# Reading a nanobody interface on a DUF3168 protein

The surface this nanobody covers is a patch of β-strands and adjoining loops, where hydrophobic and polar side chains lie side by side. It belongs to a DUF3168 domain-containing protein from Mycoplasmatota. Every structure and outcome here is computed rather than measured, with the effect of each change inferred from a predicted complex.

Target: MGTKERLTYVYGLLNQVLPGHVHYALYVTDNAEPPFIVYQELSKNPKIYADDSYLVKQVTIQITLVTKTKDTTIESSLEEVLQNAGIDFRMISEYSVIDTGIYRVYEIKMEEIKNEQ

Starting nanobody: DVQLVESGGGSVQAGGSLRLSCAASGKPLYDYSVGWFRQAPGKEREGVAAGNFDAGSTYYADSVKGRFTVSLDNAENTVYLQMNSLKPEDTALYYCAAGFSIVLKGRIVPIYSYWGQGTQVTVSS

Structure prediction before any mutation:
């Protein structure tokens, strides 16, 4: 699964949680008001090497839920969508920003199998 | 994954100085936005200083502006918080945090993903 296909797939999952309020992190619209979700691919790291040209890379994607106040319903919906998709995820940070809201940050791990690229 | 370890906390009398360190392993801190936060007992965690070192920008809360300075030692992969003219109200557990930035409404906004465990600063009268 290539980068475009992976990011499209992840978008589709997140869009189930907050339809129309999911953004790739480089471009969040001027009208974005909480709640919204942003996501960004951070890295591809080698995970498994094969002598015969197979390389498995672990791809890390950051998903950030931004809400005006603590909203466990949206949080549970997001986590359930990831769980049902079989995606390994971890909530790695949650903090509030005065006059903005609460940032709840997840990392997900996905694998990319590279066979002749 | 970035692992962050704070050090340099301790006890000091009002008017004194401390320098906190945030040493990172895993990835270069130059590639991240790095911030310092503090939390006093019974209070919410608040941001006090931040640096986006590749853009050359810094931020300071009004309560610490002119007294605190954030800097990066790229060779040691360590961010410092120099705290001068300390006051009893600066007493808190101090954390460093690092994250990647997004563009929100035309502004660069850090998303703090990785946090240290904190170092205690106590300022007595």

Numbering is sequential along each chain and follows no antibody scheme. Substitutions are always in the binder. Each variant is made from the baseline, the best design so far, and compared with it.

## F100W, I111V and Y114R

Problem: In CDR3, Phe100 rests on target Leu42, Ile111 on target Thr64, Tyr103 and Val105, and Tyr114 hydrogen-bonds to target Glu107. What happens when all three change?

Solution: Predicted affinity is essentially unchanged, and the baseline stays. Trp100 keeps the Leu42 contact, the shorter Val111 loses Val105, and Arg114 forms a salt bridge with Glu107. Gains and losses may cancel.

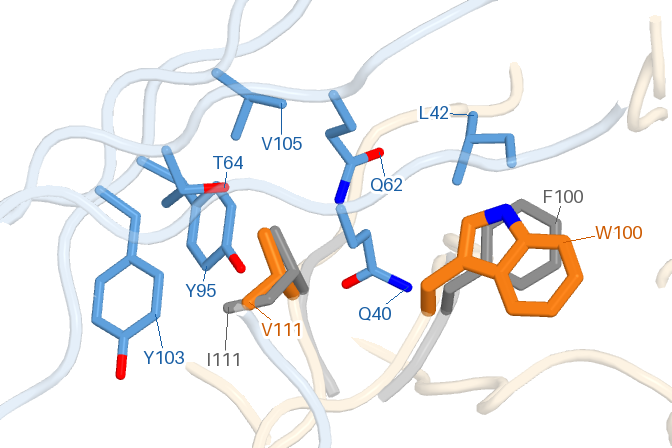
I111V and F100W near target Leu42, Thr64, Tyr103 and Val105, with old side chains gray, new ones orange and target residues blue. The close-ups each come from a single predicted structure, whose polar contacts are dashed; only those that persist from model to model count as bonds in the text.

## S33D

Problem: Ser33, in CDR1, has no consistent contact with the target. What does a negative charge do here?

Solution: The variant scores below the baseline. Its complex cannot be modelled reliably, and the contacts offer no explanation.

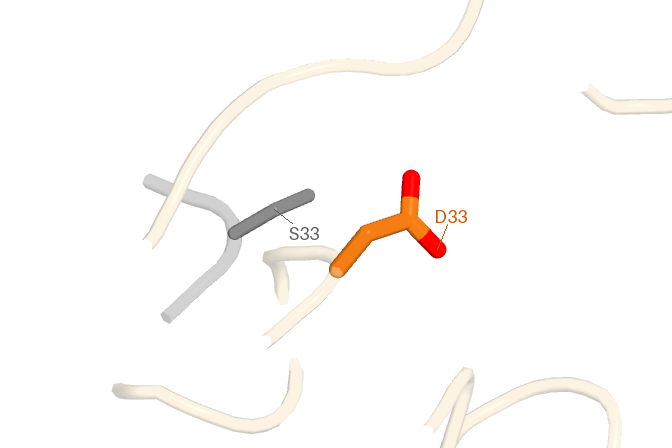
S33D, with no target residue near enough to draw.

## S113R

Problem: Ser113, in CDR3, hydrogen-bonds to target Gln62. How does a long, positive arginine compare?

Solution: Predicted affinity decreases, and the binder's placement becomes uncertain. Arginine may be too large to reproduce serine's short-range bond.

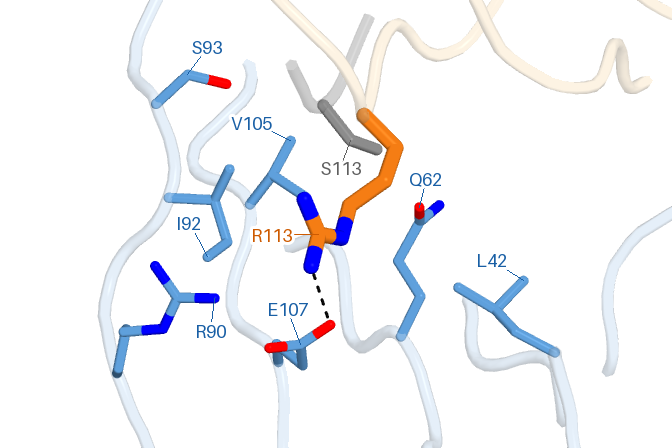
S113R near target Gln62, Arg90, Ile92 and Glu107.

## S113W and Y114H

Problem: Ser113 and Tyr114 hydrogen-bond to target Gln62 and Glu107, respectively. What follows from tryptophan and histidine?

Solution: The pair underperforms in silico, with no dependable binding geometry. Crowding at 113 would fit the arginine result, though His114 could also contribute.

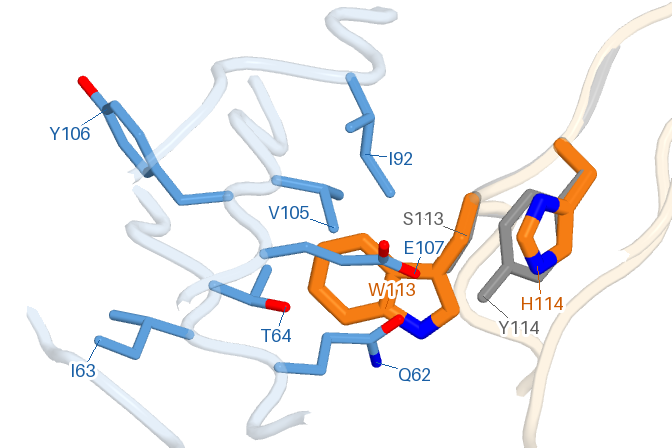
S113W and Y114H laid onto the earlier design's pose, near target Gln62, Val105 and Glu107.

## F100G and I102N

Problem: Phe100 touches target Leu42, while Ile102, also in CDR3, lies against target Ala25 and Val38. What if they become glycine and asparagine?

Solution: This variant scores below the baseline and has no clear docking position. Lost hydrophobic contact at either site is a plausible cause.

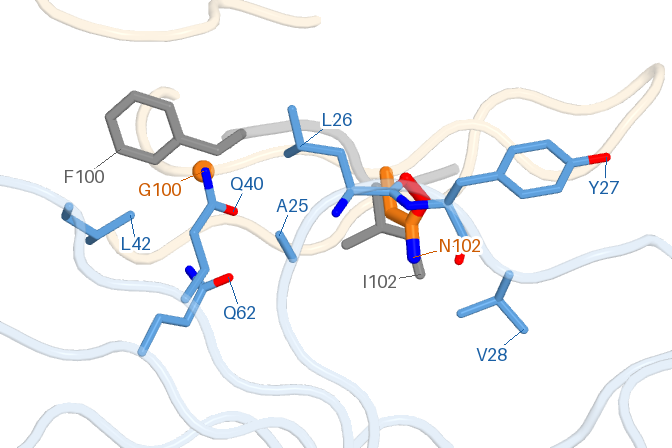
F100G and I102N near target Ala25, Val28, Gln40 and Leu42.

## F100R and I102T

Problem: Starting from those same contacts, how do arginine at 100 and threonine, branched like isoleucine, at 102 fare?

Solution: Predicted affinity decreases, and the modelled complex is unreliable. Ile102 may need to stay nonpolar, but both tests also change position 100.

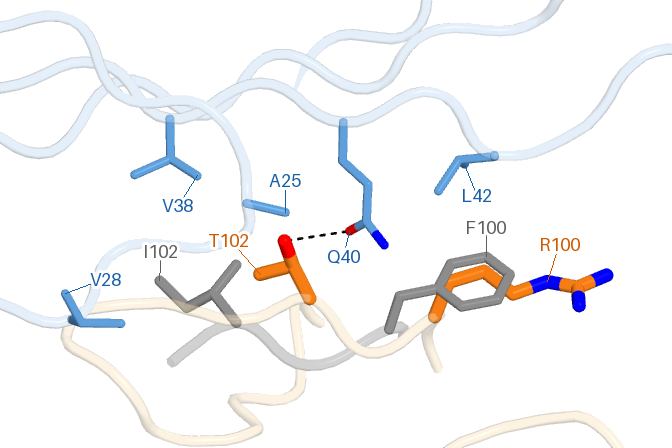
F100R and I102T near target Ala25, Val38 and Leu42.

## F100Q and I111W

Problem: Phe100 meets target Leu42, and Ile111 meets target Thr64, Tyr103 and Val105. What if the first turns polar and the second grows?

Solution: The variant underperforms in silico and settles into no trustworthy arrangement. Tryptophan may overfill the space at 111, although its effect cannot be separated from glutamine's.

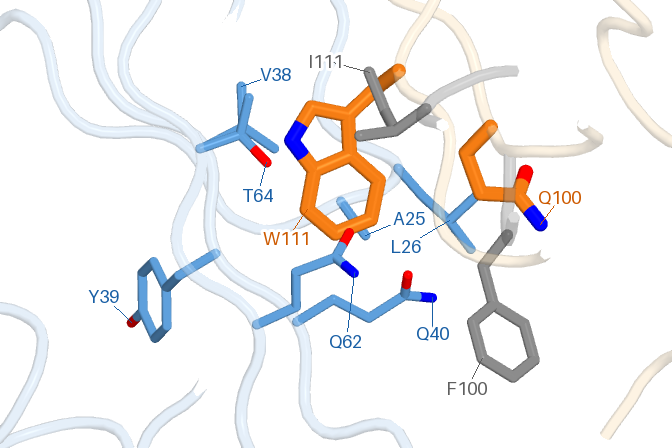
F100Q and I111W near target Val38, Gln40, Gln62 and Thr64.

## S57R and S101M

Problem: Ser57, in CDR2, makes no lasting target contact, and Ser101, in CDR3, only grazes target Gln40. What do longer side chains do?

Solution: Predicted affinity increases, and this becomes the baseline. Arg57 hydrogen-bonds to the backbone of target Tyr24, while Met101 brushes target Ala25, Leu26 and Tyr27.

The binder also shifts. Its Tyr32 takes over target Leu42 from Phe100, Ser33 bonds to target Gln40, and Ala50 meets target Leu26. The gain probably reflects CDR1 and CDR2 joining the interface, and neither substitution can be credited alone.

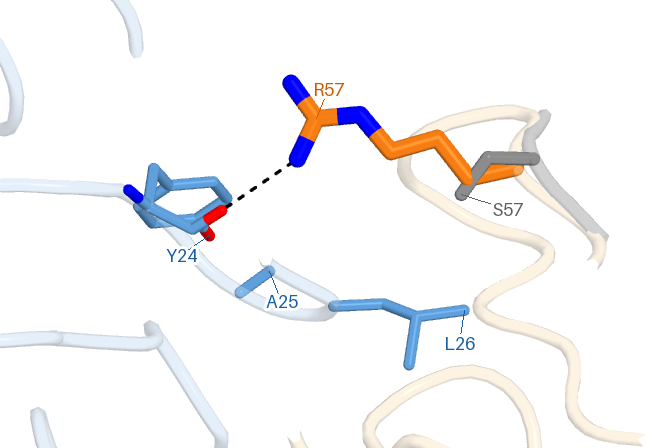
S57R near target Tyr24, Ala25 and Leu26, with the old binder laid onto the new pose.

## S33D with Arg57 and Met101 in place

Problem: Ser33 now hydrogen-bonds to target Gln40. How does aspartate fare in this setting?

Solution: It scores below the baseline. Asp33 lies against target Leu26 without the Gln40 bond, which may leave its charge poorly satisfied.

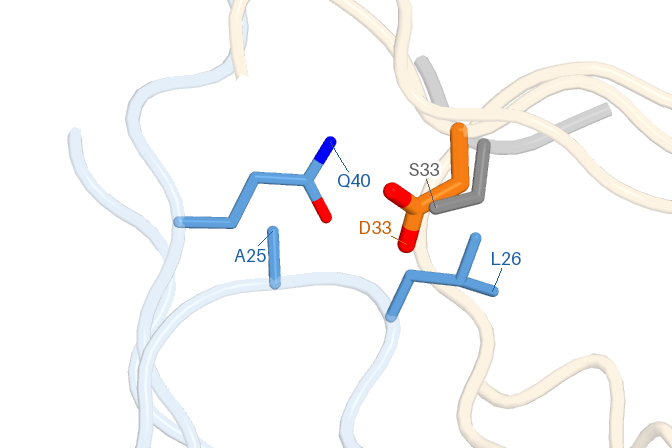
S33D near target Ala25, Leu26 and Gln40.

## F100M

Problem: Since the shift, Phe100 sits against target Ala25, Val38, Tyr39, Gln40, Gln62 and Thr64. What does a flexible methionine change?

Solution: The variant outperforms in silico and is carried forward. Met100 keeps Val38, Tyr39, Gln40 and Gln62, and binder Asp31 and Asn52 gain hydrogen bonds to Gln40. A slimmer side chain may let neighbouring loops settle closer.

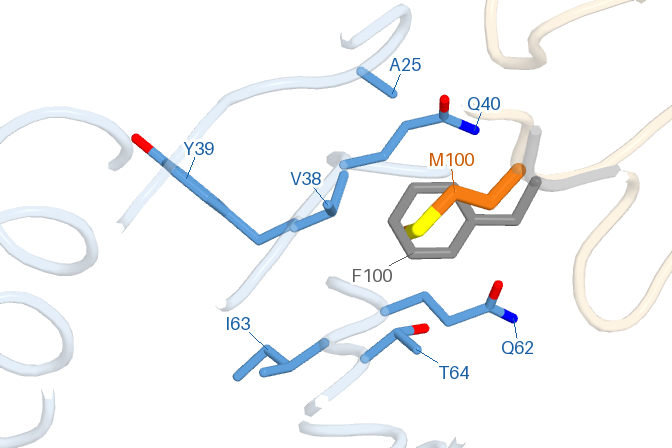
F100M near target Val38, Tyr39, Gln40 and Gln62.

## I102P and I111V

Problem: Ile102 contacts target Tyr27, Phe36, Val38 and Tyr103, and Ile111 contacts target Thr64 and Tyr103. Can proline and valine fill these roles?

Solution: Predicted affinity decreases sharply, leaving no credible pose. Proline, which restricts the backbone and offers less reach, is the likelier cause, since I111V appeared in the neutral first variant. That was in a different pose, however.

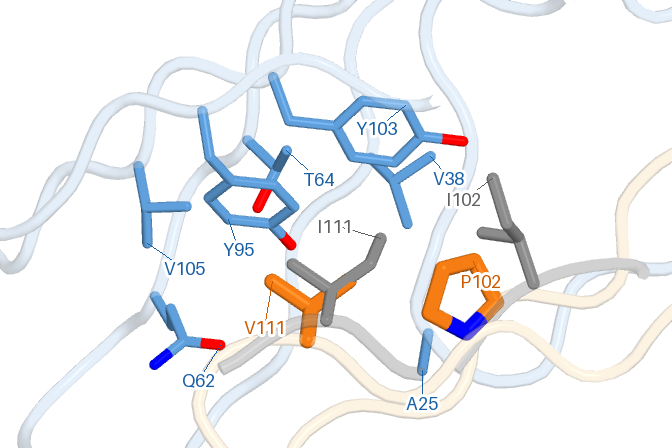
I102P and I111V near target Val38, Thr64 and Tyr103.

## G99N and M100Q

Problem: In CDR3, the Gly99 backbone bonds to target Gln40, and Met100 lies on target Val38, Tyr39, Gln40 and Gln62. What do two amide side chains bring?

Solution: The pair scores above the baseline and replaces it. Asn99 keeps the backbone bond and adds one to Gln62. Gln100 bonds to Gln62, including its backbone, and to target Thr64, while binder Arg107 reaches the backbone of target Ile98. Amides both donate and accept hydrogen bonds, which probably suits this polar part of the sheet. The earlier Gln100 variant differed in carrying Trp111 and preceding the shift.

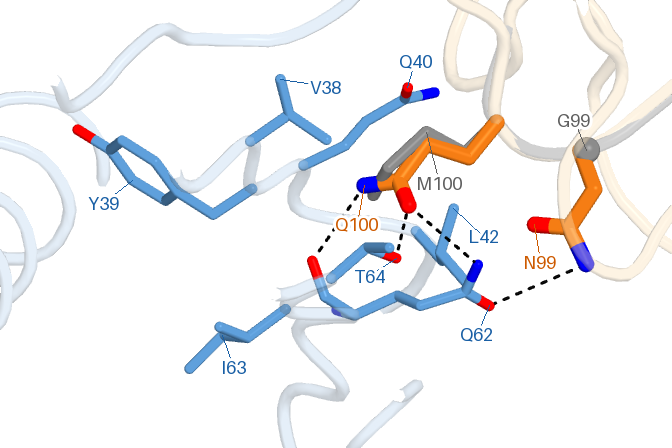
G99N and M100Q near target Gln40, Gln62 and Thr64.

## S33D, T58W and Y112L

Problem: Ser33 bonds to target Gln40, and Thr58 in CDR2 has no regular partner. Tyr112 in CDR3 rests on target Ile92 and Ser93, with a backbone bond to target Tyr95. How does this combination compare?

Solution: Predicted affinity increases, and all three are kept. Asp33 now bonds to both Gln40 and the backbone of target Leu26, which Trp58 only skims. Leu112 gives up the Tyr95 bond but extends its packing to target Val105. Binder Gln100 loses its hold on target Gln62 and retains Thr64.

Aspartate underperformed twice on its own, so it may depend on having these partners, or the other substitutions may outweigh its cost.

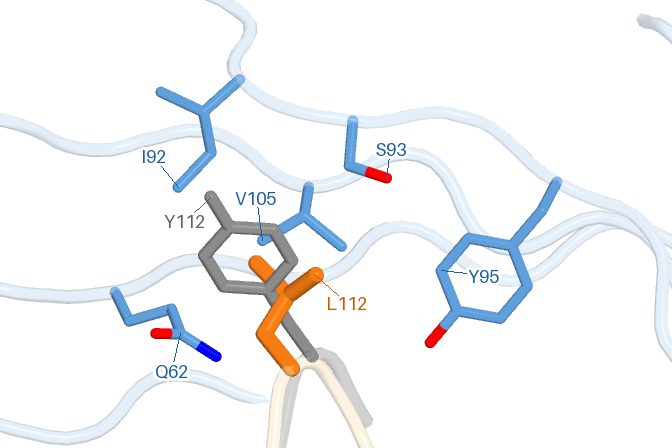
Y112L near target Ile92, Ser93, Tyr95 and Val105.

## D33I and Q100F

Problem: Asp33 hydrogen-bonds to target Leu26 and Gln40, and Gln100 to target Thr64. What if both become hydrophobic?

Solution: The variant scores far below the baseline. Ile33 touches target Ala25, Leu26 and Gln40, and Phe100 spreads from Ala25 and Val38 to Gln62. Neither side chain can hydrogen-bond, and binder Lys105 also loses its salt bridge to target Glu33. Added packing apparently cannot replace these polar links.

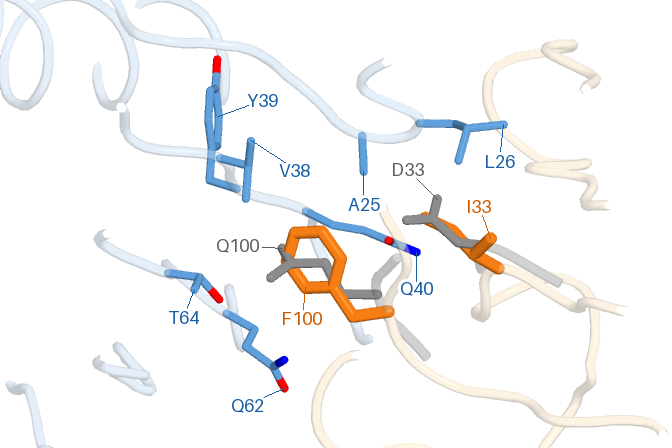
D33I and Q100F near target Leu26, Gln40, Gln62 and Thr64.

## Q100W

Problem: Gln100 bonds to target Thr64. What does tryptophan do as the only change?

Solution: It underperforms in silico by a wide margin. Trp100 lies on target Gln40, Leu42 and Gln62 with no Thr64 bond. Binder Asp33 loses its bond to Gln40, and Ile102 leaves target Tyr103. The ring, tolerated in the first variant, probably crowds this site in the shifted pose.

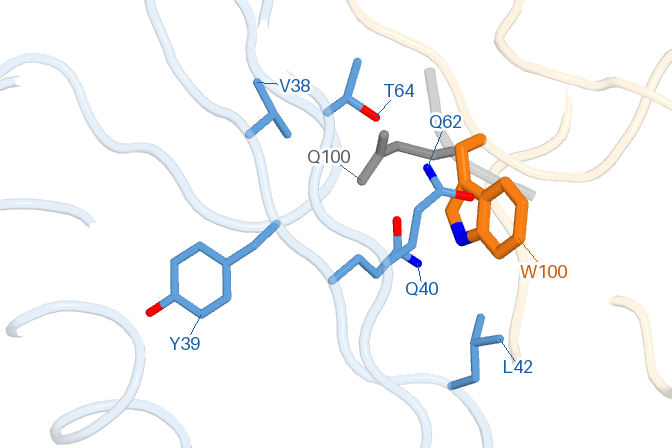
Q100W near target Gln40, Leu42, Gln62 and Thr64.

## G51W and R107M

Problem: Gly51, in CDR2, lightly touches target Leu26, and Arg107, in CDR3, bonds to the backbone of target Ile98. What comes of tryptophan and methionine?

Solution: Predicted affinity decreases steeply, and the binder's position is unresolved. Methionine cannot make arginine's bond, and tryptophan may not fit where glycine sat. Either could be responsible.

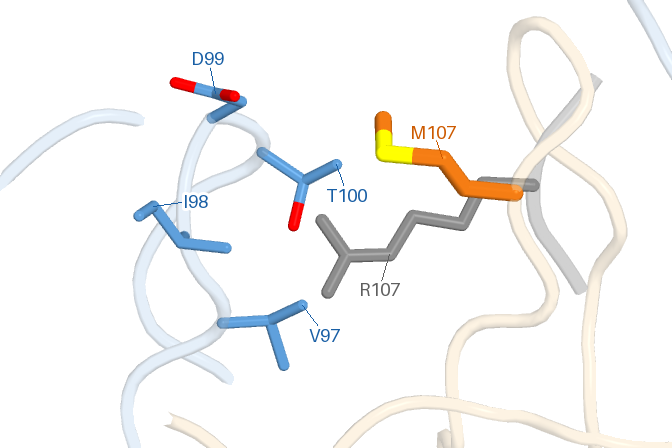
R107M near target Val97, Ile98, Asp99 and Thr100.

## What this target wants from a binder

The best design is the S33D, T58W and Y112L variant, which also carries S57R, G99N, F100Q and S101M. It scores far above the start in silico, and its interface is predicted with confidence.

Final nanobody: DVQLVESGGGSVQAGGSLRLSCAASGKPLYDYDVGWFRQAPGKEREGVAAGNFDAGRWYYADSVKGRFTVSLDNAENTVYLQMNSLKPEDTALYYCAANQMIVLKGRIVPILSYWGQGTQVTVSS

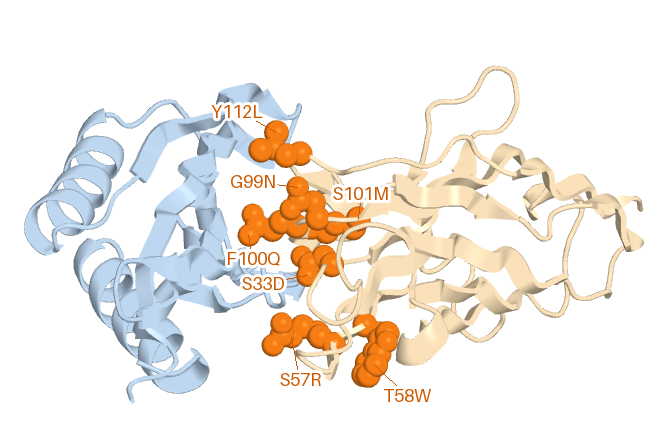
The final complex, with the target pale blue, the binder pale orange and side chains that differ from the start as orange spheres.

The predictions favor hydrogen-bonding side chains at the polar sites: binder Gln100 for target Thr64, Asp33 for Gln40 and the Leu26 backbone, and Arg57 for the Tyr24 and Leu26 backbone. Aspartate at 33 is favored only in combination.

They also favor keeping medium-sized aliphatic side chains on the hydrophobic patches: binder Ile102 on target Phe36, Val38 and Tyr103, Ile111 on Thr64 and Tyr103, and Leu112 on Ile92 and Val105. The final model further relies on backbone bonds from binder Val103 and Lys105 to target Tyr27 and Thr29, the Lys105 salt bridge to target Glu33, and the Arg107 bond to target Ile98.

They disfavor aromatic rings at 100 in the final pose and large residues at 113. Proline or polar residues at 102, tryptophan at 51 or 111, and loss of Arg107 also look risky, though each was tested only alongside another substitution.